# Minibinder design against translation machinery-associated protein 22

The target was translation machinery-associated protein 22 from Magnoliopsida.

Target sequence: MHVARQEVVIEKVVRNKRKSITIIKGMELFGIKLSDASKKLGKKFATGASVVKGPTEKEQIDVQGDIAYDIVEFITETWPDVPETAIYFIEDGRKVPAA

Starting binder: PPSPEAQRVIRRLRDMARHDRQFMERLRRDLREEGIDPGSEEGRARRRAKLERRVRLPRTVVTALAADLSPADREAVFRVFRRQAAALLAAAEQ

Structure prediction before any mutation:
Amino acid sequence: MHVARQEVVIEKVVRNKRKSITIIKGMELFGIKLSDASKKLGKKFATGASVVKGPTEKEQIDVQGDIAYDIVEFITETWPDVPETAIYFIEDGRKVPAA
Amino acid sequence: PPSPEAQRVIRRLRDMARHDRQFMERLRRDLREEGIDPGSEEGRARRRAKLERRVRLPRTVVTALAADLSPADREAVFRVFRRQAAALLAAAEQ
Repeated sequence: MHVARQEVVIEKVVRNKRKSITIIKGMELFGIKLSDASKKLGKKFATGASVVKGPTEKEQIDVQGDIAYDIVEFITETWPDVPETAIYFIEDGRKVPAA
Repeated sequence: PPSPEAQRVIRRLRDMARHDRQFMERLRRDLREEGIDPGSEEGRARRRAKLERRVRLPRTVVTALAADLSPADREAVFRVFRRQAAALLAAAEQ
């Protein structure tokens, strides 16, 4: 029996020298509808946010801008079932705890 | 000069700080939407609490990223963090 880890993983990806996106994976593991989450993120940060399929065919949320650290507090306040201890960043290919 | 590894951590700290002004502007907007004057005693207290939480996150991340650095490189990294944290918290008094 395999149990998927309930984690939210956040990664900044640079699209060009002045533009980046913040990618959020795993919110669905906490029962969160990604369409609802993307709308709330877009409104909160006044930016584009959408649900897309990543390279592994799994859905993720892409948020325009370099706001990875601003998103953690928003997630934990908006969806209390997502504890800060379940949130990680990807930095230089490494998974780094947010808390 | 700091090692390449330490320079990467310092760059991340600077990336985080580049968005501090926008973060503070969003805090003020959110308070106004709640009907709270950001300059009032309540508004300042609310902003300070948010800024204190914002400071904690980079500290946690930087501590993890700096774990394998030499003592001198760790000090260089945390000097940058301390300067940035002090500047951010001072803004809460505005």

All structures and outcomes here were computed rather than measured, and real binding may differ.

## Trial 1

The binder mutations R to D at position 8 and L to A at position 65 were annotated as reducing predicted affinity. R8, on the binder's first helix, had formed a salt bridge with target D92, and L65, on the second, had rested against target E91. The variant could not be placed reliably. Aspartate may have repelled D92, while alanine offered less packing surface.

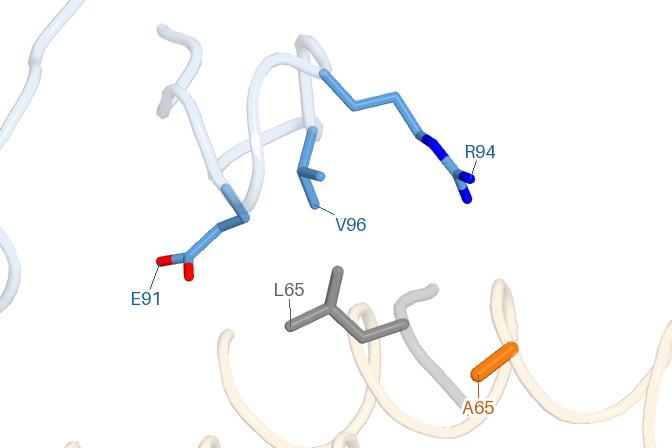
L to A at binder position 65 near target E91, R94 and V96, with the old side chain gray, the new one orange and target residues blue. Only one of the repeated predictions is pictured each time, with dashes for its possible hydrogen bonds; some don't hold up in repeat predictions, and the text doesn't count them.

## Trial 2

With R to I at position 8, R to L at position 12 and R to A at position 53, the predicted verdict was severe impairment. These arginines had paired with target acids: R8 with D92, R12 with E91, and R53 with E73 and E77. The binding mode became uncertain, plausibly because so much complementary charge went at once.

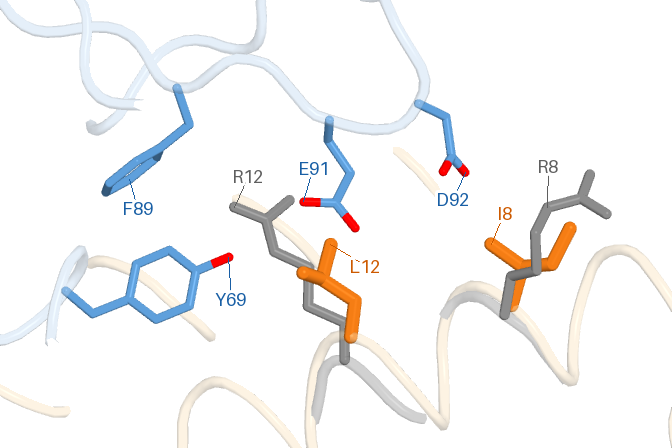
R to L at position 12 and R to I at position 8, overlaid on the baseline pose near target Y69, F89, E91 and D92.

## Trial 3

In our screen, R to A at position 12, R to Q at position 26 and T to M at position 60 were predicted to weaken binding greatly. Binder R12 had hydrogen-bonded to target Y69, R26 had lain against F45 and paired with D70, and T60 had grazed P97, A98 and A99. No dependable complex emerged, so lost arginine contacts could not be distinguished from possible crowding by methionine.

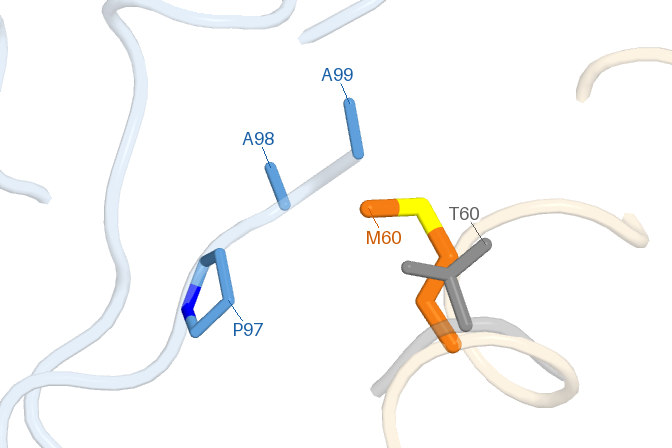
T to M at position 60, overlaid on the baseline pose near target P97, A98 and A99.

## Trial 4

R to F at position 12 with D to E at position 15 was annotated as roughly neutral for predicted affinity, and the baseline stayed. Binder F12 lay against target Y69 and E91 without arginine's hydrogen bond or salt bridge. Binder E15 approached the like-charged target D66, to which binder H19 gained a hydrogen bond. Position 12 apparently did not require a positive charge.

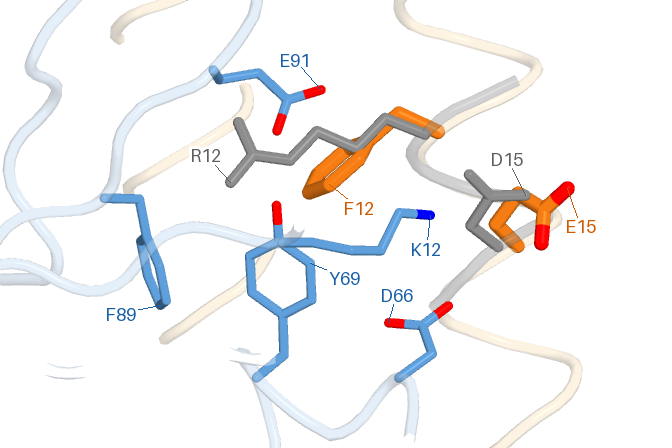
R to F at position 12 and D to E at position 15, with target K12, D66, Y69, F89 and E91.

## Trial 5

When R to E at position 8 and F to L at position 23 were introduced, modelled binding was badly impaired. Binder F23 had only brushed target D70 and E73, whereas R8 had paired with D92. The model found no convincing arrangement. As in trial 1, an acid facing D92 was a plausible but unisolated cause.

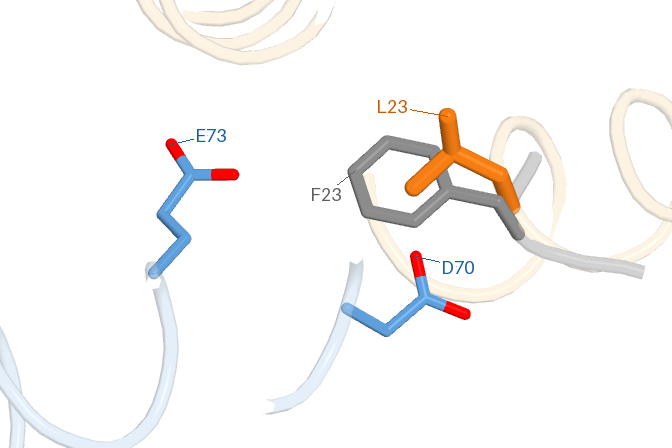
F to L at position 23, with target D70 and E73.

## Trial 6

R to F at position 12, D to Q at position 30 and V to Y at position 61 were predicted to weaken binding sharply, leaving the binder's placement unresolved. Because F12 had been tolerated in trial 4, suspicion fell on the others. Glutamine could not reproduce binder D30's salt bridge with target K44, and tyrosine may have been too bulky where V61 met target Y69 and F89.

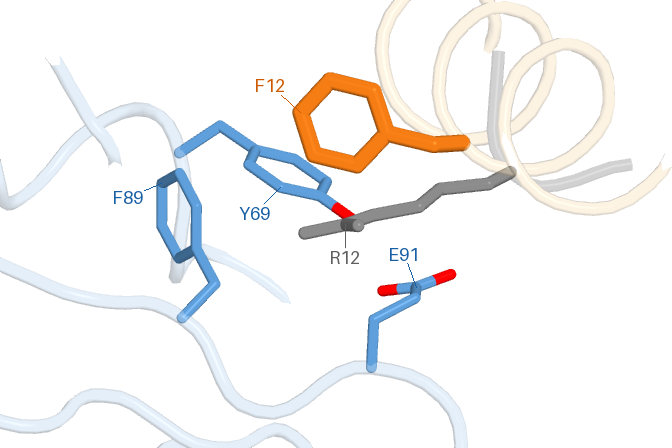
R to F at position 12, with target Y69, F89 and E91.

## Trial 7

The annotation for H to Y at position 19 and K to Q at position 50 was lower predicted affinity. Binder H19 had touched target D66 and hydrogen-bonded to its backbone, while K50 had formed salt bridges with E73 and E77. The new contacts could not be determined, but either the larger ring or the missing charge could have mattered.

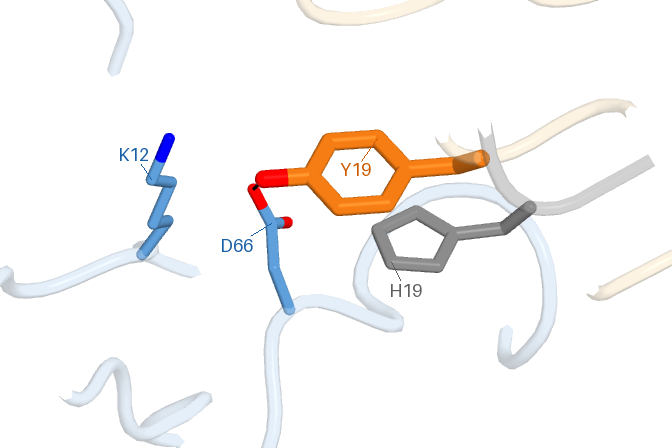
H to Y at position 19, with target K12 and D66.

## Trial 8

With R to Y at position 29 and L to Q at position 65, the computed verdict was strong impairment. Binder R29 had hydrogen-bonded to the backbone of target K44 despite their like charges, and L65 had leaned on E91. Removing that possible repulsion brought no net benefit, and the complex was poorly defined. Polar glutamine may have been a poor substitute for leucine.

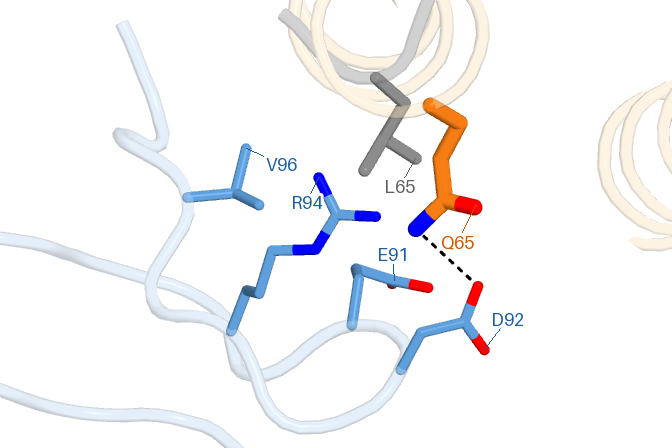
L to Q at position 65, with target E91, D92, R94 and V96.

## Trial 9

In the screen, V to K at position 61 and A to F at position 64 were predicted to weaken binding. Binder V61 had sat against target Y69 and F89, and A64 against V96. No trustworthy placement was found. Burying a charge among aromatic rings is costly, and phenylalanine may not have fitted in alanine's space.

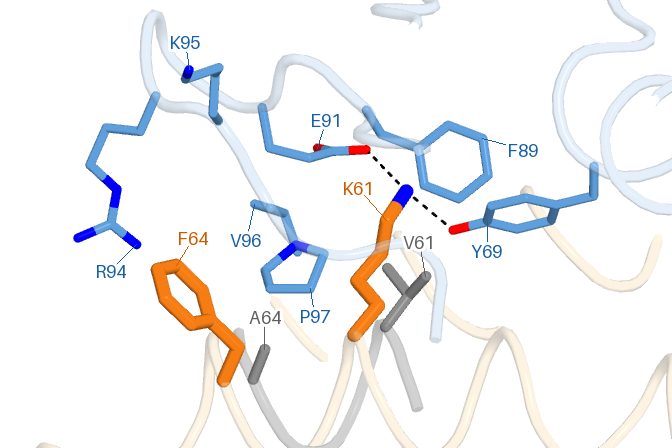
V to K at position 61 and A to F at position 64, with target residues including Y69, F89 and V96.

## Trial 10

K to E at position 50 with R to K at position 54 was annotated as greatly reducing predicted affinity, and the binding mode was left in doubt. Lysine retained the charge with which binder R54 had engaged target D70. The likelier culprit was glutamate, which put a negative charge where K50 had paired with target E73 and E77.

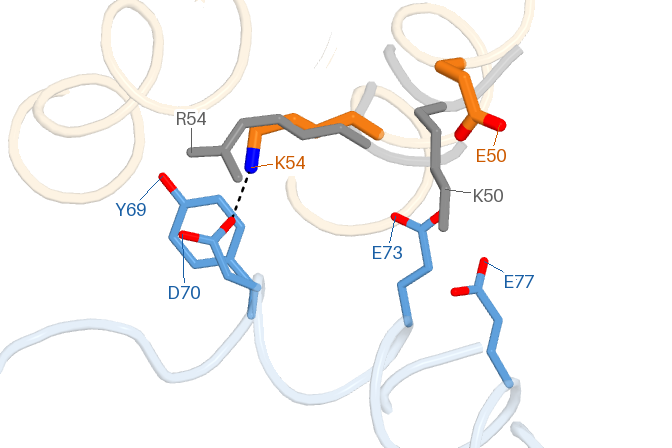
K to E at position 50 and R to K at position 54, with target Y69, D70, E73 and E77.

## Trial 11

Once R to H at position 26, L to Q at position 57 and V to F at position 61 were introduced, modelled binding was impaired. Binder L57 had filled a patch of target Y69, V72, F89 and A98, beside V61, while R26 had paired with D70. The variant had no reliable docking position. A polar group or bulky ring on that patch, or the lost salt bridge, could have been responsible.

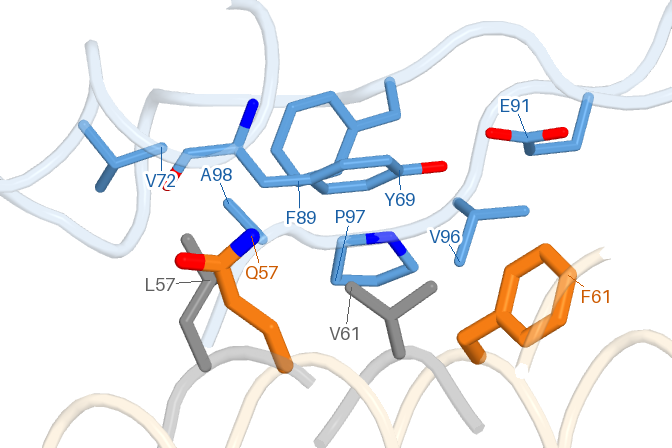
L to Q at position 57 and V to F at position 61, with target residues including Y69, V72, F89 and A98.

## Trial 12

R to I at position 12 and L to I at position 57 were predicted to strengthen binding, and both entered the baseline. Binder I12 only skimmed target Y69, E91 and D92, while I57 kept Y69, V72 and F89 but released A98. Elsewhere, binder H19 gained a hydrogen bond to target D66, T60 settled against P97, and M-free position 61 reached V96 with its valine. The gain may have come from better overall seating, since both mutated residues lost contacts.

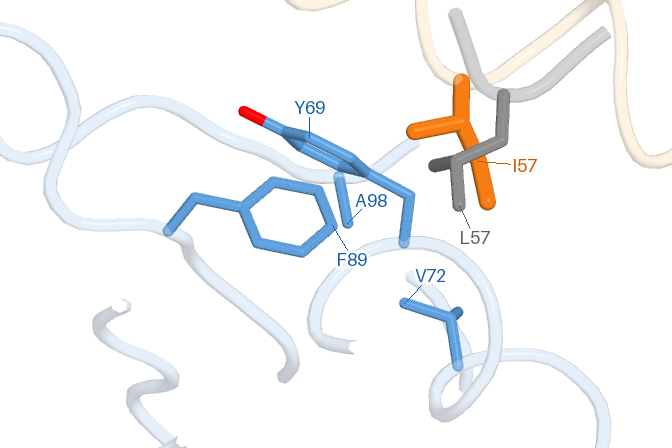
L to I at position 57, with target Y69, V72, F89 and A98.

## Trial 13

V to I at position 9, Q to E at position 22 and P to R at position 58 were annotated as enhancing predicted affinity and were carried forward. None made steady target contact before or after. Binder R53 exchanged its salt bridge to target E73 for one to E84 and hydrogen-bonded to T76. The backbone of binder L65 gained a hydrogen bond to target R94, while R29 lost its bond to K44. The effect seemed indirect, perhaps because removing proline relaxed the second helix.

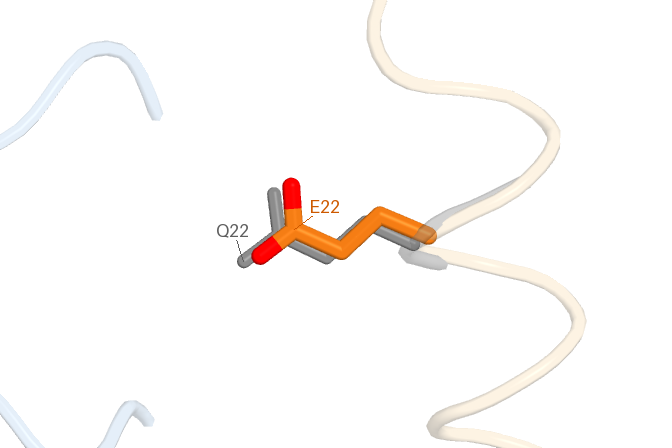
Q to E at position 22, with no target residue near enough to be drawn.

## Trial 14

For R to Q at position 18, R to Y at position 53 and L to M at position 65, the predicted verdict was heavy impairment. Binder Q18 scarcely reached the target. Y53 hydrogen-bonded to target E84 but lacked arginine's salt bridge and its bond to T76. M65 retained E91 but lost V96 and R94. Binder I57, T60 and A64 also shed contacts, suggesting that the second helix had loosened.

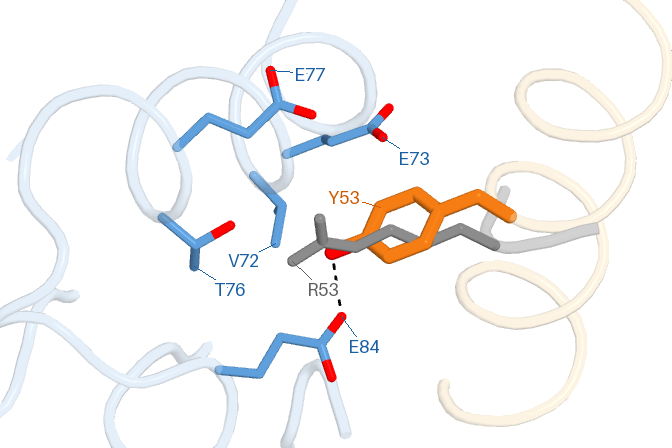
R to Y at position 53, with target V72, E73, T76, E77 and E84.

## Trial 15

In the screen, R to I at position 53 and L to F at position 65 were predicted to weaken binding substantially. Binder I53 still touched target E73 but lost the polar links to T76 and E84. F65 spread across target E91, D92, R94 and V96, without the backbone hydrogen bond to R94. Broader packing apparently did not compensate for these losses.

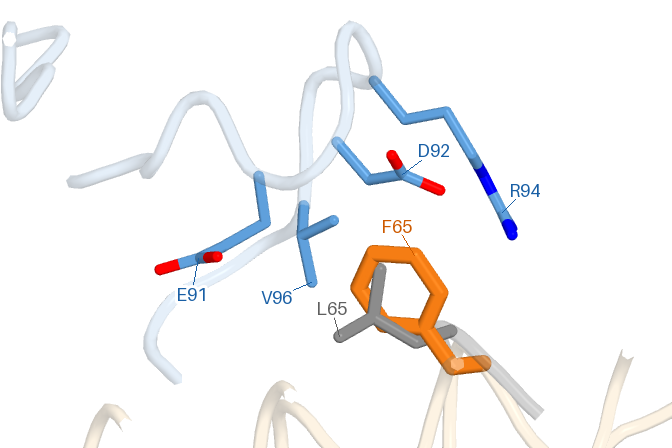
L to F at position 65, with target E91, D92, R94 and V96.

## Trial 16

D to E at position 15, M to Q at position 16 and I to L at position 57 were annotated as strongly reducing predicted affinity. Yet binder E15 gained a salt bridge with target K12, and Q16 added a hydrogen bond to Y69. Binder L57 traded target V72 and E84 for Y69 and A98, and T60 lost A98. The contacts did not clearly explain the drop, though the new polar bonds may not have repaid the cost of shedding water.

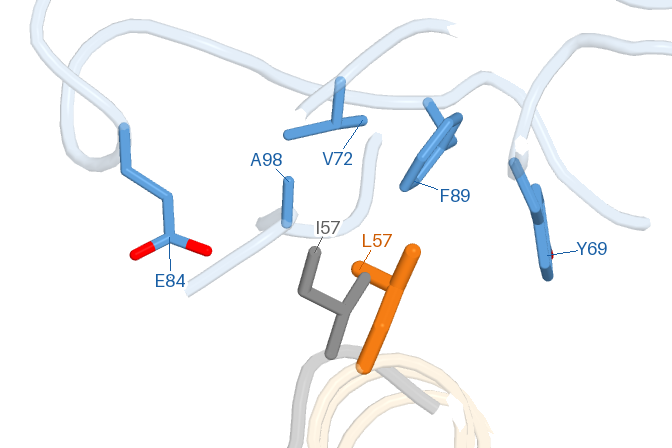
I to L at position 57, with target Y69, V72, E84, F89 and A98.

## Trial 17

With R to K at position 54 and V to M at position 61, the computed verdict was improvement, and both joined the baseline. Binder K54 kept the salt bridge with target D70 and added a hydrogen bond to the Y69 backbone. M61 retained target Y69, F89 and V96, where its flexible chain may have fitted well. Binder A64 shifted from V96 to P97, while I57 lost F89 and L65 lost E91. The result also pointed further toward E50 as the problem in trial 10.

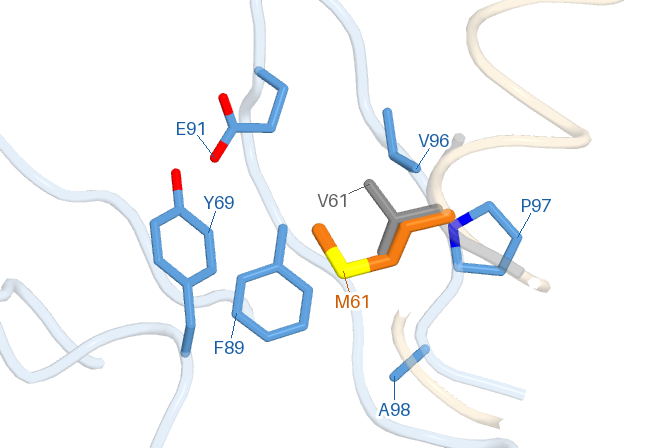
V to M at position 61, with target residues including Y69, F89 and V96.

## Trial 18

M to L at position 61 and A to L at position 64 were predicted to weaken binding severely, with no credible placement. Binder M61 had covered target Y69, F89 and V96, while A64 had sat against P97 with its backbone bonded to R94. Leucine may have fitted poorly at 61 or, like phenylalanine earlier, been too large at 64.

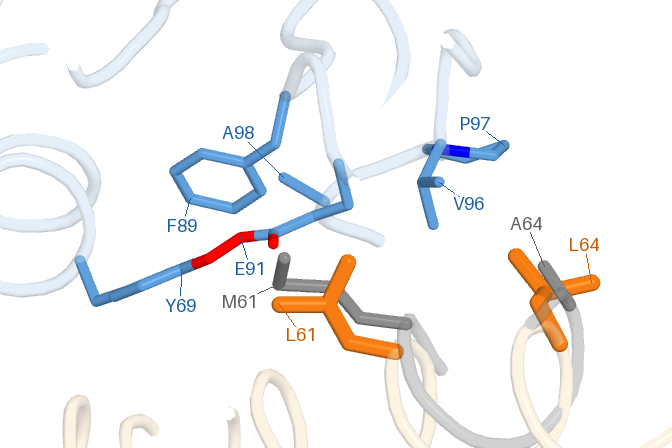
M to L at position 61 and A to L at position 64, with target residues including Y69, F89, V96 and P97.

## Trial 19

M to S at position 16 with L to E at position 65 was annotated as greatly reducing predicted affinity, and the complex became uncertain. Binder M16 had rested on target Y69, and L65 on V96. Serine was probably too short to cover the ring, and glutamate brought a negative charge near target E91.

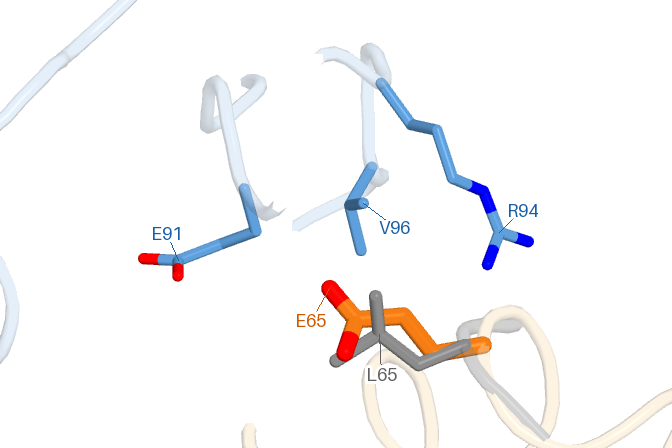
L to E at position 65, overlaid on the baseline pose near target E91, R94 and V96.

## Final design

The best design came from trial 17 and carried the mutations of trials 12, 13 and 17. It had a confidently modelled interface and far better predicted binding than the start.

Final binder: PPSPEAQRIIRILRDMARHDREFMERLRRDLREEGIDPGSEEGRARRRAKLERKVRIRRTMVTALAADLSPADREAVFRVFRRQAAALLAAAEQ

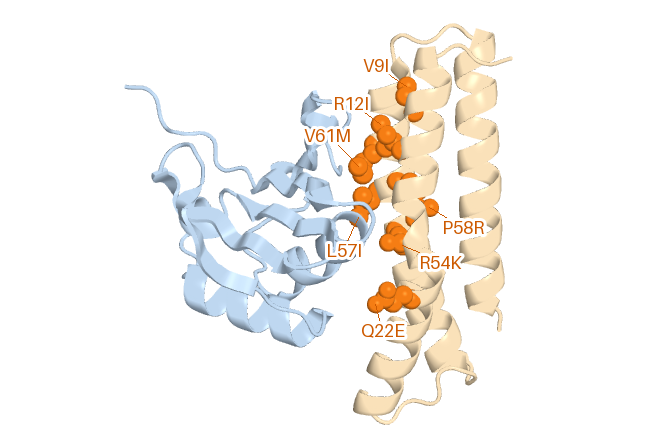
The final complex, with the target pale blue, the binder pale orange and side chains differing from the start as orange spheres.

## What the predictions favored

The predictions favored a nonpolar core of moderate size. Binder M16 and M61 covered target Y69, M61 also met F89 and V96, and I57 lay against V72 and A98. Small A64 and nonpolar L65 sat by target P97 and V96, with their backbones bonded to R94.

Around this core, the models favored complementary charges: binder R8 for target D92, K50 for E73 and E77, R53 for E77 and E84, K54 for D70, and D30 for K44. Binder H19 hydrogen-bonded to target D66. Position 12 accepted a nonpolar side chain, and the best design had no proline at 58.

Mutations were always combined, so individual preferences remained inferences. The predictions argued against acids at binder positions 8 and 50, polar replacements at 16 and 57, aromatic or charged residues at 61, larger residues at 64, and replacing R53 or L65.